# Pairing a minibinder with a β-strand of a NACHT domain protein

An exposed β-strand poses a twofold chemical problem: a partner must meet its backbone hydrogen bonds in register while accommodating the aromatic, aliphatic and charged side chains on either flank. Here the strand belongs to a NACHT domain-containing protein from Sorangium cellulosum, and the partner is a 74-residue minibinder. All structures and effects on binding are computed estimates, untested by experiment.

Target sequence: MAADLIDFGIERSRHEHFFGREDVLAAIERYLDGAGASGRWVLVTGGPGMGKSAILSRWLEVQEERGHRAPHHFLRRDVMDWDRPEVVARSLAAQIEALYPAQKDPAARPESRLIELLARVSKHELVPRGERLVLVVDGLDEARSEGAGQNPLPSFLPYALPPRVHALCASRPQYPHLG

Starting binder: SFFFFLISAIDFEEDKDGGERKASAEIVVFKKEDDDDDDDDDEEEEMEEELREAKKFVKKFAKYAKEQQEKKKQ

Backbone model:
């Protein structure tokens, strides 16, 4: 049962007519391609209205046109529990398990499910095939996290990503003098 | 009002020789697409501050991850 899957179709469809900024998409792809032995964090940082969600949605569309579906989660404070770290983790894990069903572990504990899954997928699927897995998270600054302004790293992902596992995240920067 | 956004790449690498683990960042800056030439002194100062704070955010991200990695060893 894929009970943890969330359909982000509405969120993505808001940007279905977004075009342009091929320079931004190329920069994202260049950074993803330039990753070393470990996975890489790629951040899209800027204020509201700058087109961060549109850039992520367009990046996802380009990947899907090439036959690749990247796991993704769009955070929205006012829609269900989508801004809770455990919900984000379950959502991403379910999408990854759908892509790599052989790596599903029915005995996985909820608190370590995503982290351990990423390690297994990296070792048994990605590295041997020379492939990558990119996790896309929009609205990183909107996640419910204790001390969010002091800790920008999301609690639901390991800081040291396994080989060939990358995170593409959008976030607003913190502006102390503006609030 | 925001004038820029950044695309940043952040790496966390382990040193196999038992040296300290390292975090590094690369940054590229993109201006707001529909930029007009109607800038005044207050707007220029706000733009410079915005860029400075965005770069601080990216550096804080990398620094925090390095600190969490070091706490793991305790």
């Amino acid at each position: 049962m894929a009970a943890d899957l969330i359909d982000f179709g509405i969120e993505r469809s808001r940007h279905e007519h977004f075009f342009g900024r091929e320079d931004v998409l190329a920069a994202i792809e260049r950074y993803l391609d330039g990753a070393g032995a470990s996975g890489r964090w790629v951040l899209v940082t800027g204020g509201p209205g700058m087109g961060k969600s549109a850039i992520l949605s367009r990046w996802l569309e380009v990947q899907e046109e090439r036959g690749h579906r990247a796991p993704h989660h769009f955070l929205r404070r006012d829609v269900m529990d989508w801004d809770r770290p455990e919900v984000v983790a379950r959502s991403l894990a379910a999408q990854i398990e759908a892509l790599y069903p052989a790596q599903k572990d029915p005995a996985a504990r909820p608190e370590s499910r995503l982290i351990e899954l990423l390690a297994r997928v990296s070792k048994h699927e990605l590295v041997p095939r020379g492939e990558r897995l990119v996790l896309v998270v929009d609205g990183l600054d909107e996640a419910r996290s204790e001390g969010a302004g002091q800790n920008p790293l999301p609690s639901f992902l390991p800081y040291a990503l396994p080989p060939r596992v990358h995170a593409l995240c959008a976030s607003r920067p913190q502006y102390p003098h503006l609030g | 009002s925001f004038f820029f956004f950044l695309i940043s790449a952040i790496d966390f690498e382990e040193d196999k020789d038992g040296g300290e683990r390292k975090a590094s960042a690369e940054i590229v800056v993109f201006k707001k697409e529909d930029d007009d030439d109607d800038d005044d002194d207050d707007e220029e100062e706000e733009m410079e501050e915005e860029l400075r704070e965005a770069k601080k955010f990216v550096k804080k991200f990398a620094k925090y991850a390095k600190e969490q990695q070091e706490k793991k060893k305790q």

The binder's first strand pairs with target W41, L43 and T45. Its second strand runs past target D23, V24 and Y31, while its helix covers the opposite flank, around target L153 and Y159. Each new design is made from, and compared with, the best so far, called the working design.

## I10V

The I10V mutation leaves the ranking essentially unchanged. Valine keeps this first-strand position's backbone hydrogen bond with target W41 but, being a carbon shorter, loses the contact with target L43. That contact appears dispensable. The working design retains I10.

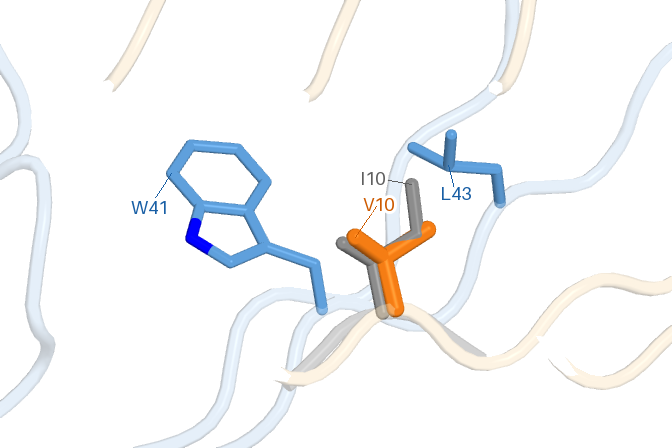
I10V beside target W41 and L43, with the old side chain in gray, the new one in orange and target residues in blue. Here and below, any dashes link polar atoms that lie close in one sampled model; the discussion ignores those that don't recur across predictions.

## K66I

With K66I in the helix, the design ranks higher. Lysine has no persistent partner on the target, whereas isoleucine rests against target Y159, and binder Y64 gains contact with target L178. Covering the tyrosine ring with a nonpolar group plausibly outweighs the contacts lost elsewhere, with target I28 and P152. K66I is carried forward.

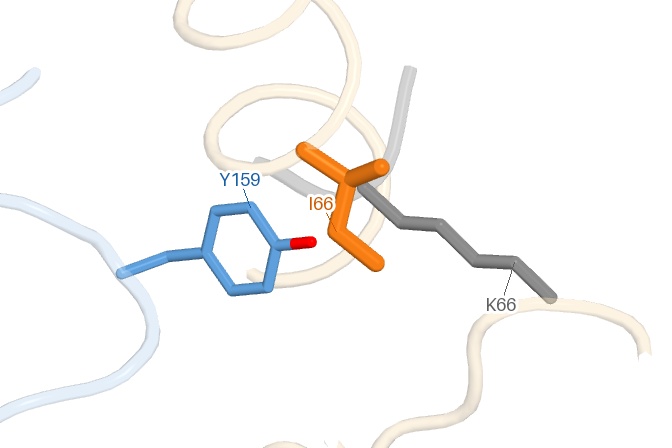
K66I and target Y159, with the old binder superimposed on the new pose.

## I10M+F61Y

The I10M+F61Y design ranks far lower. Methionine preserves the backbone bond at position 10 and extends its side-chain contacts to target W41 and L153. In the helix, F61 occupies a hydrophobic pocket formed by target W41, L43, L140, L153 and P154, but tyrosine lies against target N151 and P152 instead. The cost of burying a hydroxyl may drive the ring out, or methionine may crowd it; the paired change cannot distinguish these explanations. Neither mutation is kept.

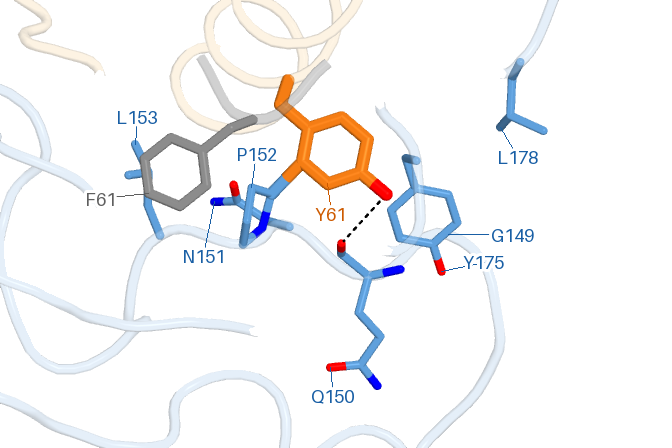
F61Y among target residues including N151, P152, L153, Y175 and L178.

## F4Y

F4Y produces no appreciable change in rank. This first-strand phenylalanine only grazes target T45, G46 and M50, and tyrosine is similarly peripheral, brushing G46 and M50. An added hydroxyl probably matters little on a ring so loosely engaged. F4 stays.

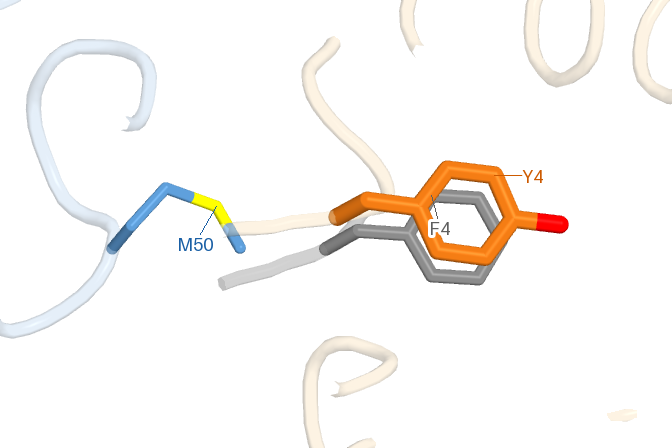
F4Y next to target M50.

## F30H

Introducing F30H into the second strand lowers the ranking. Phenylalanine lies across target D23, V24 and A27. Histidine hydrogen-bonds to D23 and touches target R21 and V24, but leaves A27. Binder I7 also loses target V24, and the salt bridge from binder E26 to target R40 disappears. The new polar bond seems poor compensation for these losses, and the mutation is discarded.

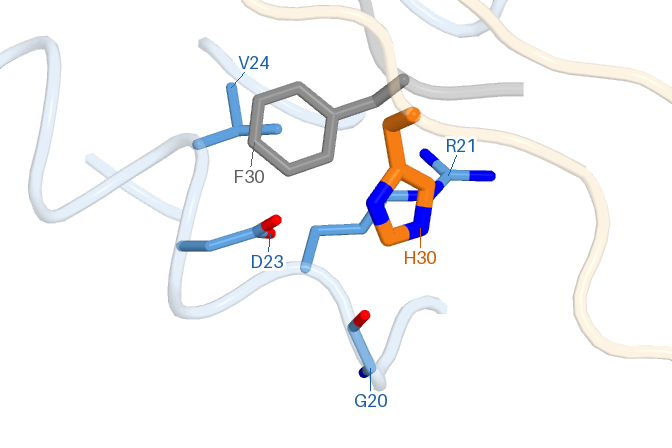
F30H with target G20, R21, D23 and V24, the old binder overlaid on the new pose.

## R21E

The binder's R21E mutation ranks level with the working design. Arginine and glutamate at this second-strand position both hydrogen-bond to target Y159, and glutamate also leans against it. Since the bond survives a charge reversal, the sign of the charge appears unimportant here. The arginine is retained.

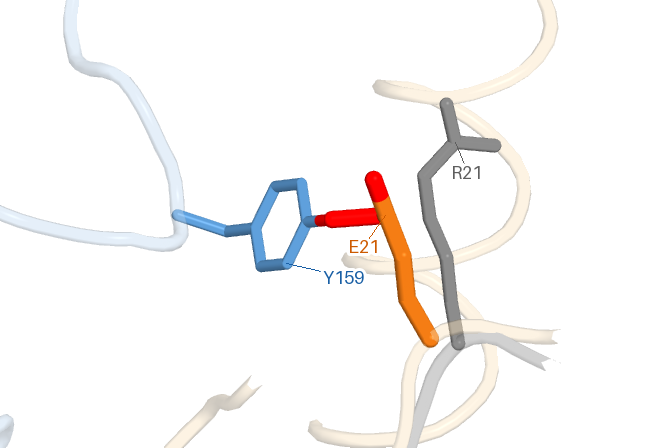
Binder mutation R21E beside target Y159.

## D11A+F30Q

A large drop in rank follows D11A+F30Q. Alanine on the first strand still touches target R40 but cannot form the aspartate's salt bridge. Glutamine at position 30 hydrogen-bonds to target R21 and D23 while giving up target V24 and A27, and the binder as a whole shifts. Losing an ionic anchor and a nonpolar one together may explain the result, although their shares cannot be separated. Both mutations are dropped.

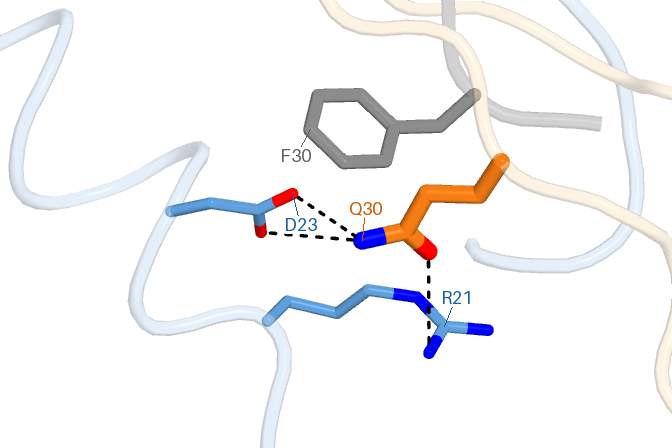
F30Q with target R21 and D23, the old binder aligned onto the new pose.

## K32R

The K32R design ranks about the same. Either side chain at this second-strand position lies against target M50, presumably through the aliphatic stem that both possess. Small rearrangements elsewhere bring no net benefit, so the working design is unchanged.

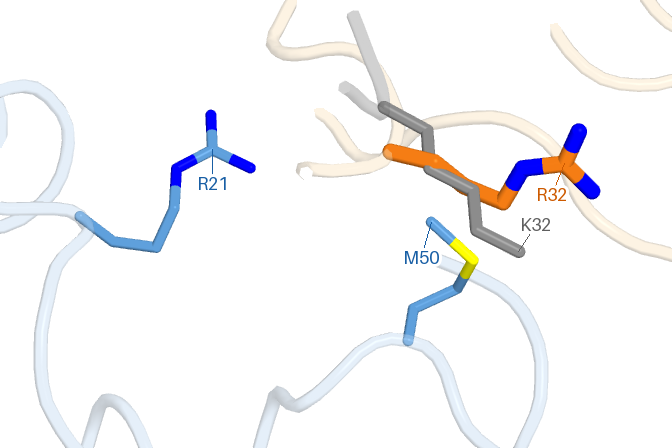
K32R near target R21 and M50.

## F30L+Q69I

Together, F30L+Q69I rank higher. Leucine maintains contact with target D23 and V24, and its backbone hydrogen-bonds to target R21. In the helix, position 69 moves from target P158 and Y159 to Y159 and A160. Binder F4 also gains a backbone bond with target G47, extending the strand pairing.

Position 30 evidently can do without an aromatic ring, and isoleucine may suit the surface around Y159 better than a polar amide does. Neither mutation can be credited alone, and both enter the working design.

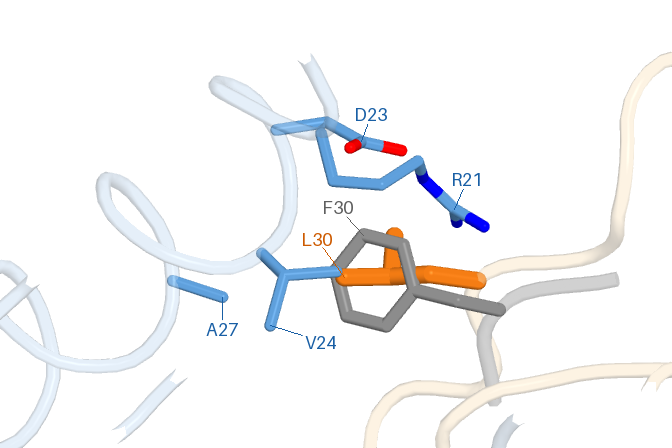
F30L with target R21, D23, V24 and A27.

## L6T+L30M

L6T+L30M makes no clear difference to the ranking. Threonine preserves the first strand's main-chain pairing with target T45, and methionine covers target D23 and V24 much as leucine does, consistent with a general preference for nonpolar residues at position 30. Binder F4 loses its bond to target G47, perhaps offset by new bonds from binder K32 to target R21 and G49. Both leucines remain.

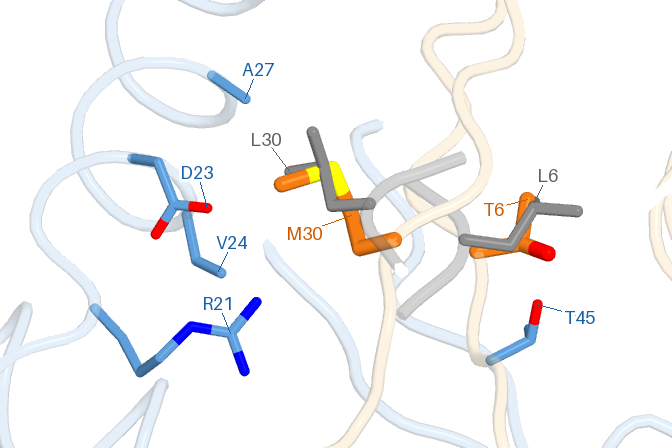
L6T+L30M with target R21, D23, V24, A27 and T45.

## F2L+F61M

With F2L+F61M, the design ranks far lower. Near the binder's N-terminus, F2 only skims target G47 and P48, and leucine makes no lasting contact. At position 61, methionine retains target L43 and L153 and adds P152, but loses the aromatic partners W41 and Y159. The bond between binder F4 and target G47 also disappears. Loss of the more deeply engaged ring, F61, is the likelier cause, though F2L may contribute. Neither is adopted.

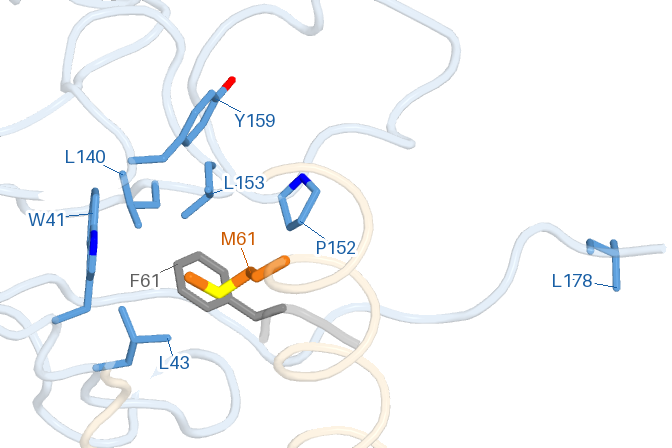
F61M among target residues including W41, L43, P152, L153 and Y159.

## S8A+K32Y

The S8A+K32Y design ranks higher. Alanine makes the same backbone bond with target L43 as serine, while position 32 exchanges a glancing contact with target R21 for equally light ones with D23 and V24. Along the first strand, binder F3, F5 and L6 gain contacts with target P48, G46 and T45, respectively, although other interactions are lost. The strand may sit more favorably, but the mutated residues' own contacts do not explain the gain. Both mutations are carried forward.

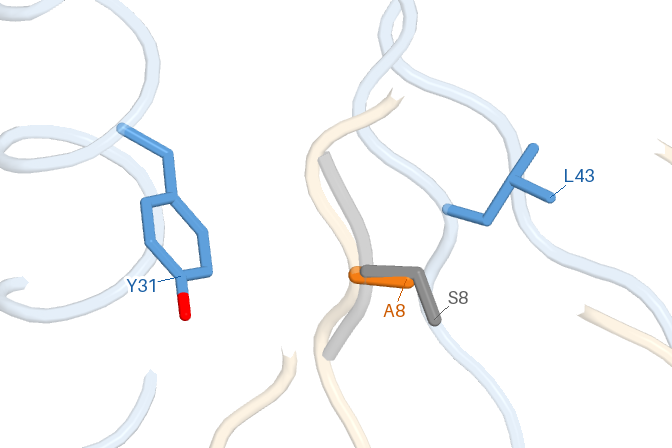
S8A near target Y31 and L43.

## E44Y+K60N

The ranking holds steady with E44Y+K60N, both in the helix. Position 44 has no consistent target contact in either form. Asparagine at 60 settles against target L178 and hydrogen-bonds to its backbone, where lysine scarcely reaches it. Such a bond may do little more than replace one to water. The pair is not retained.

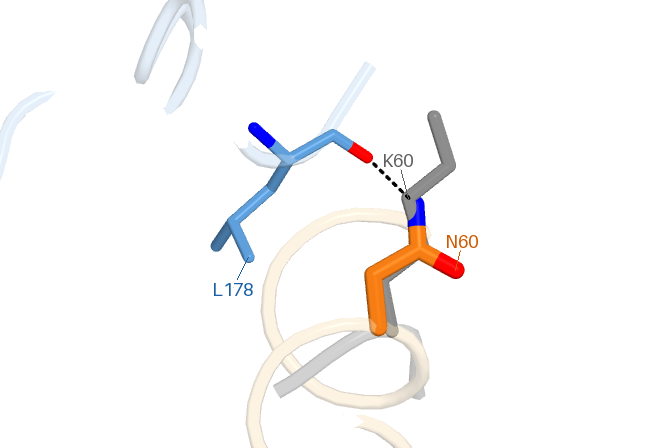
K60N beside target L178.

## A65G+K73L

A65G+K73L ranks on a par with the working design. Removing the methyl group at helix position 65 reduces its contact with target Y159 to a light touch, and neither residue at 73 engages the target. Neighboring binder side chains may cover Y159 sufficiently. The working design stays as it is.

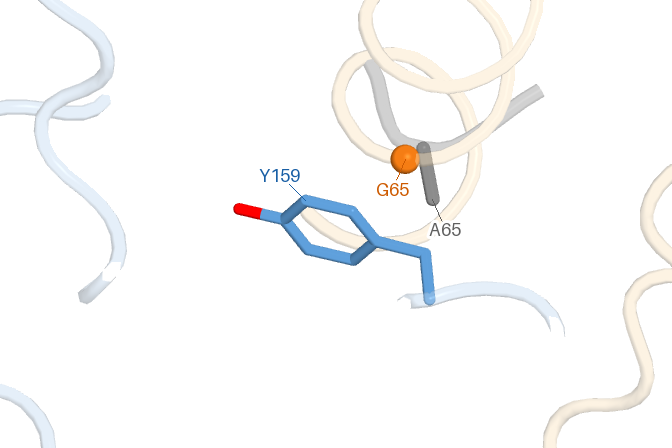
A65G next to target Y159.

## V28T+A54S

For V28T+A54S, the rank is effectively unchanged. Threonine, similar in shape to valine, preserves the second strand's contact and backbone bond with target Y31 and adds a side-chain hydrogen bond to it. Helix position 54 remains at the fringe of target T45 and P173. The added bond may only repay the cost of desolvating the hydroxyl, and neither mutation is kept.

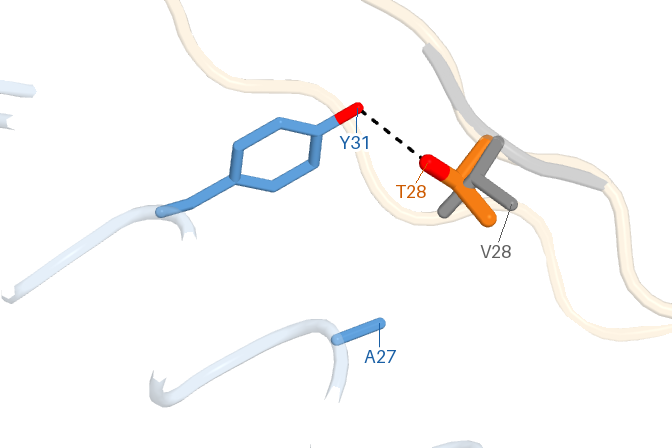
V28T with target A27 and Y31.

## S8A+F30L+K32Y+K66I+Q69I

The best design overall combines these five mutations. It ranks far higher than the starting binder, and its interface is predicted with confidence.

Final binder: SFFFFLIAAIDFEEDKDGGERKASAEIVVLKYEDDDDDDDDDEEEEMEEELREAKKFVKKFAKYAIEQIEKKKQ

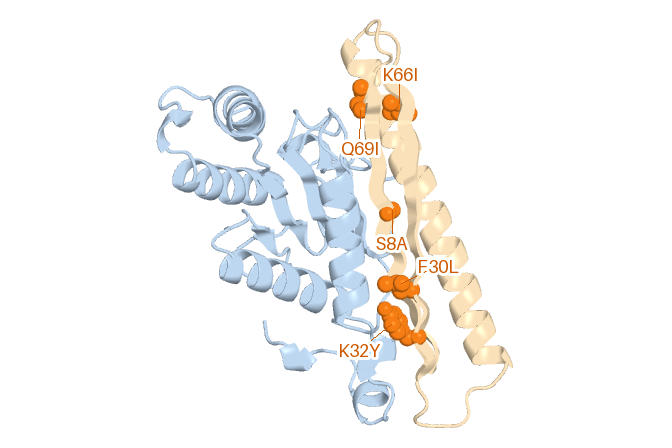
The final complex, with the target in pale blue, the binder in pale orange and side chains that differ from the start as orange spheres.

## What the target asks of a binder

The predictions favor a strand whose backbone, at binder positions 4, 6, 8 and 10, pairs with target G47, T45, L43 and W41. These positions tolerate modest side-chain changes. On one flank, binder F5, I7 and V28 supply nonpolar cover for the target surface around V24, I28 and Y31. Beside them, position 30 is best kept hydrophobic, with leucine or methionine preferred to histidine or glutamine. An acidic residue at 11 maintains the salt bridge to target R40.

On the other flank, binder F57 and F61 seat the helix against target L43 and its surroundings. The models favor keeping phenylalanine at 61 and avoiding tyrosine or methionine, although the evidence, as for D11, comes from paired mutations. They also favor isoleucine near target Y159: at 66, even though its direct contact does not persist in the final model, and possibly at 69. Extra hydrogen bonds at the margins bring little predicted benefit, and trading nonpolar contact for them is best avoided.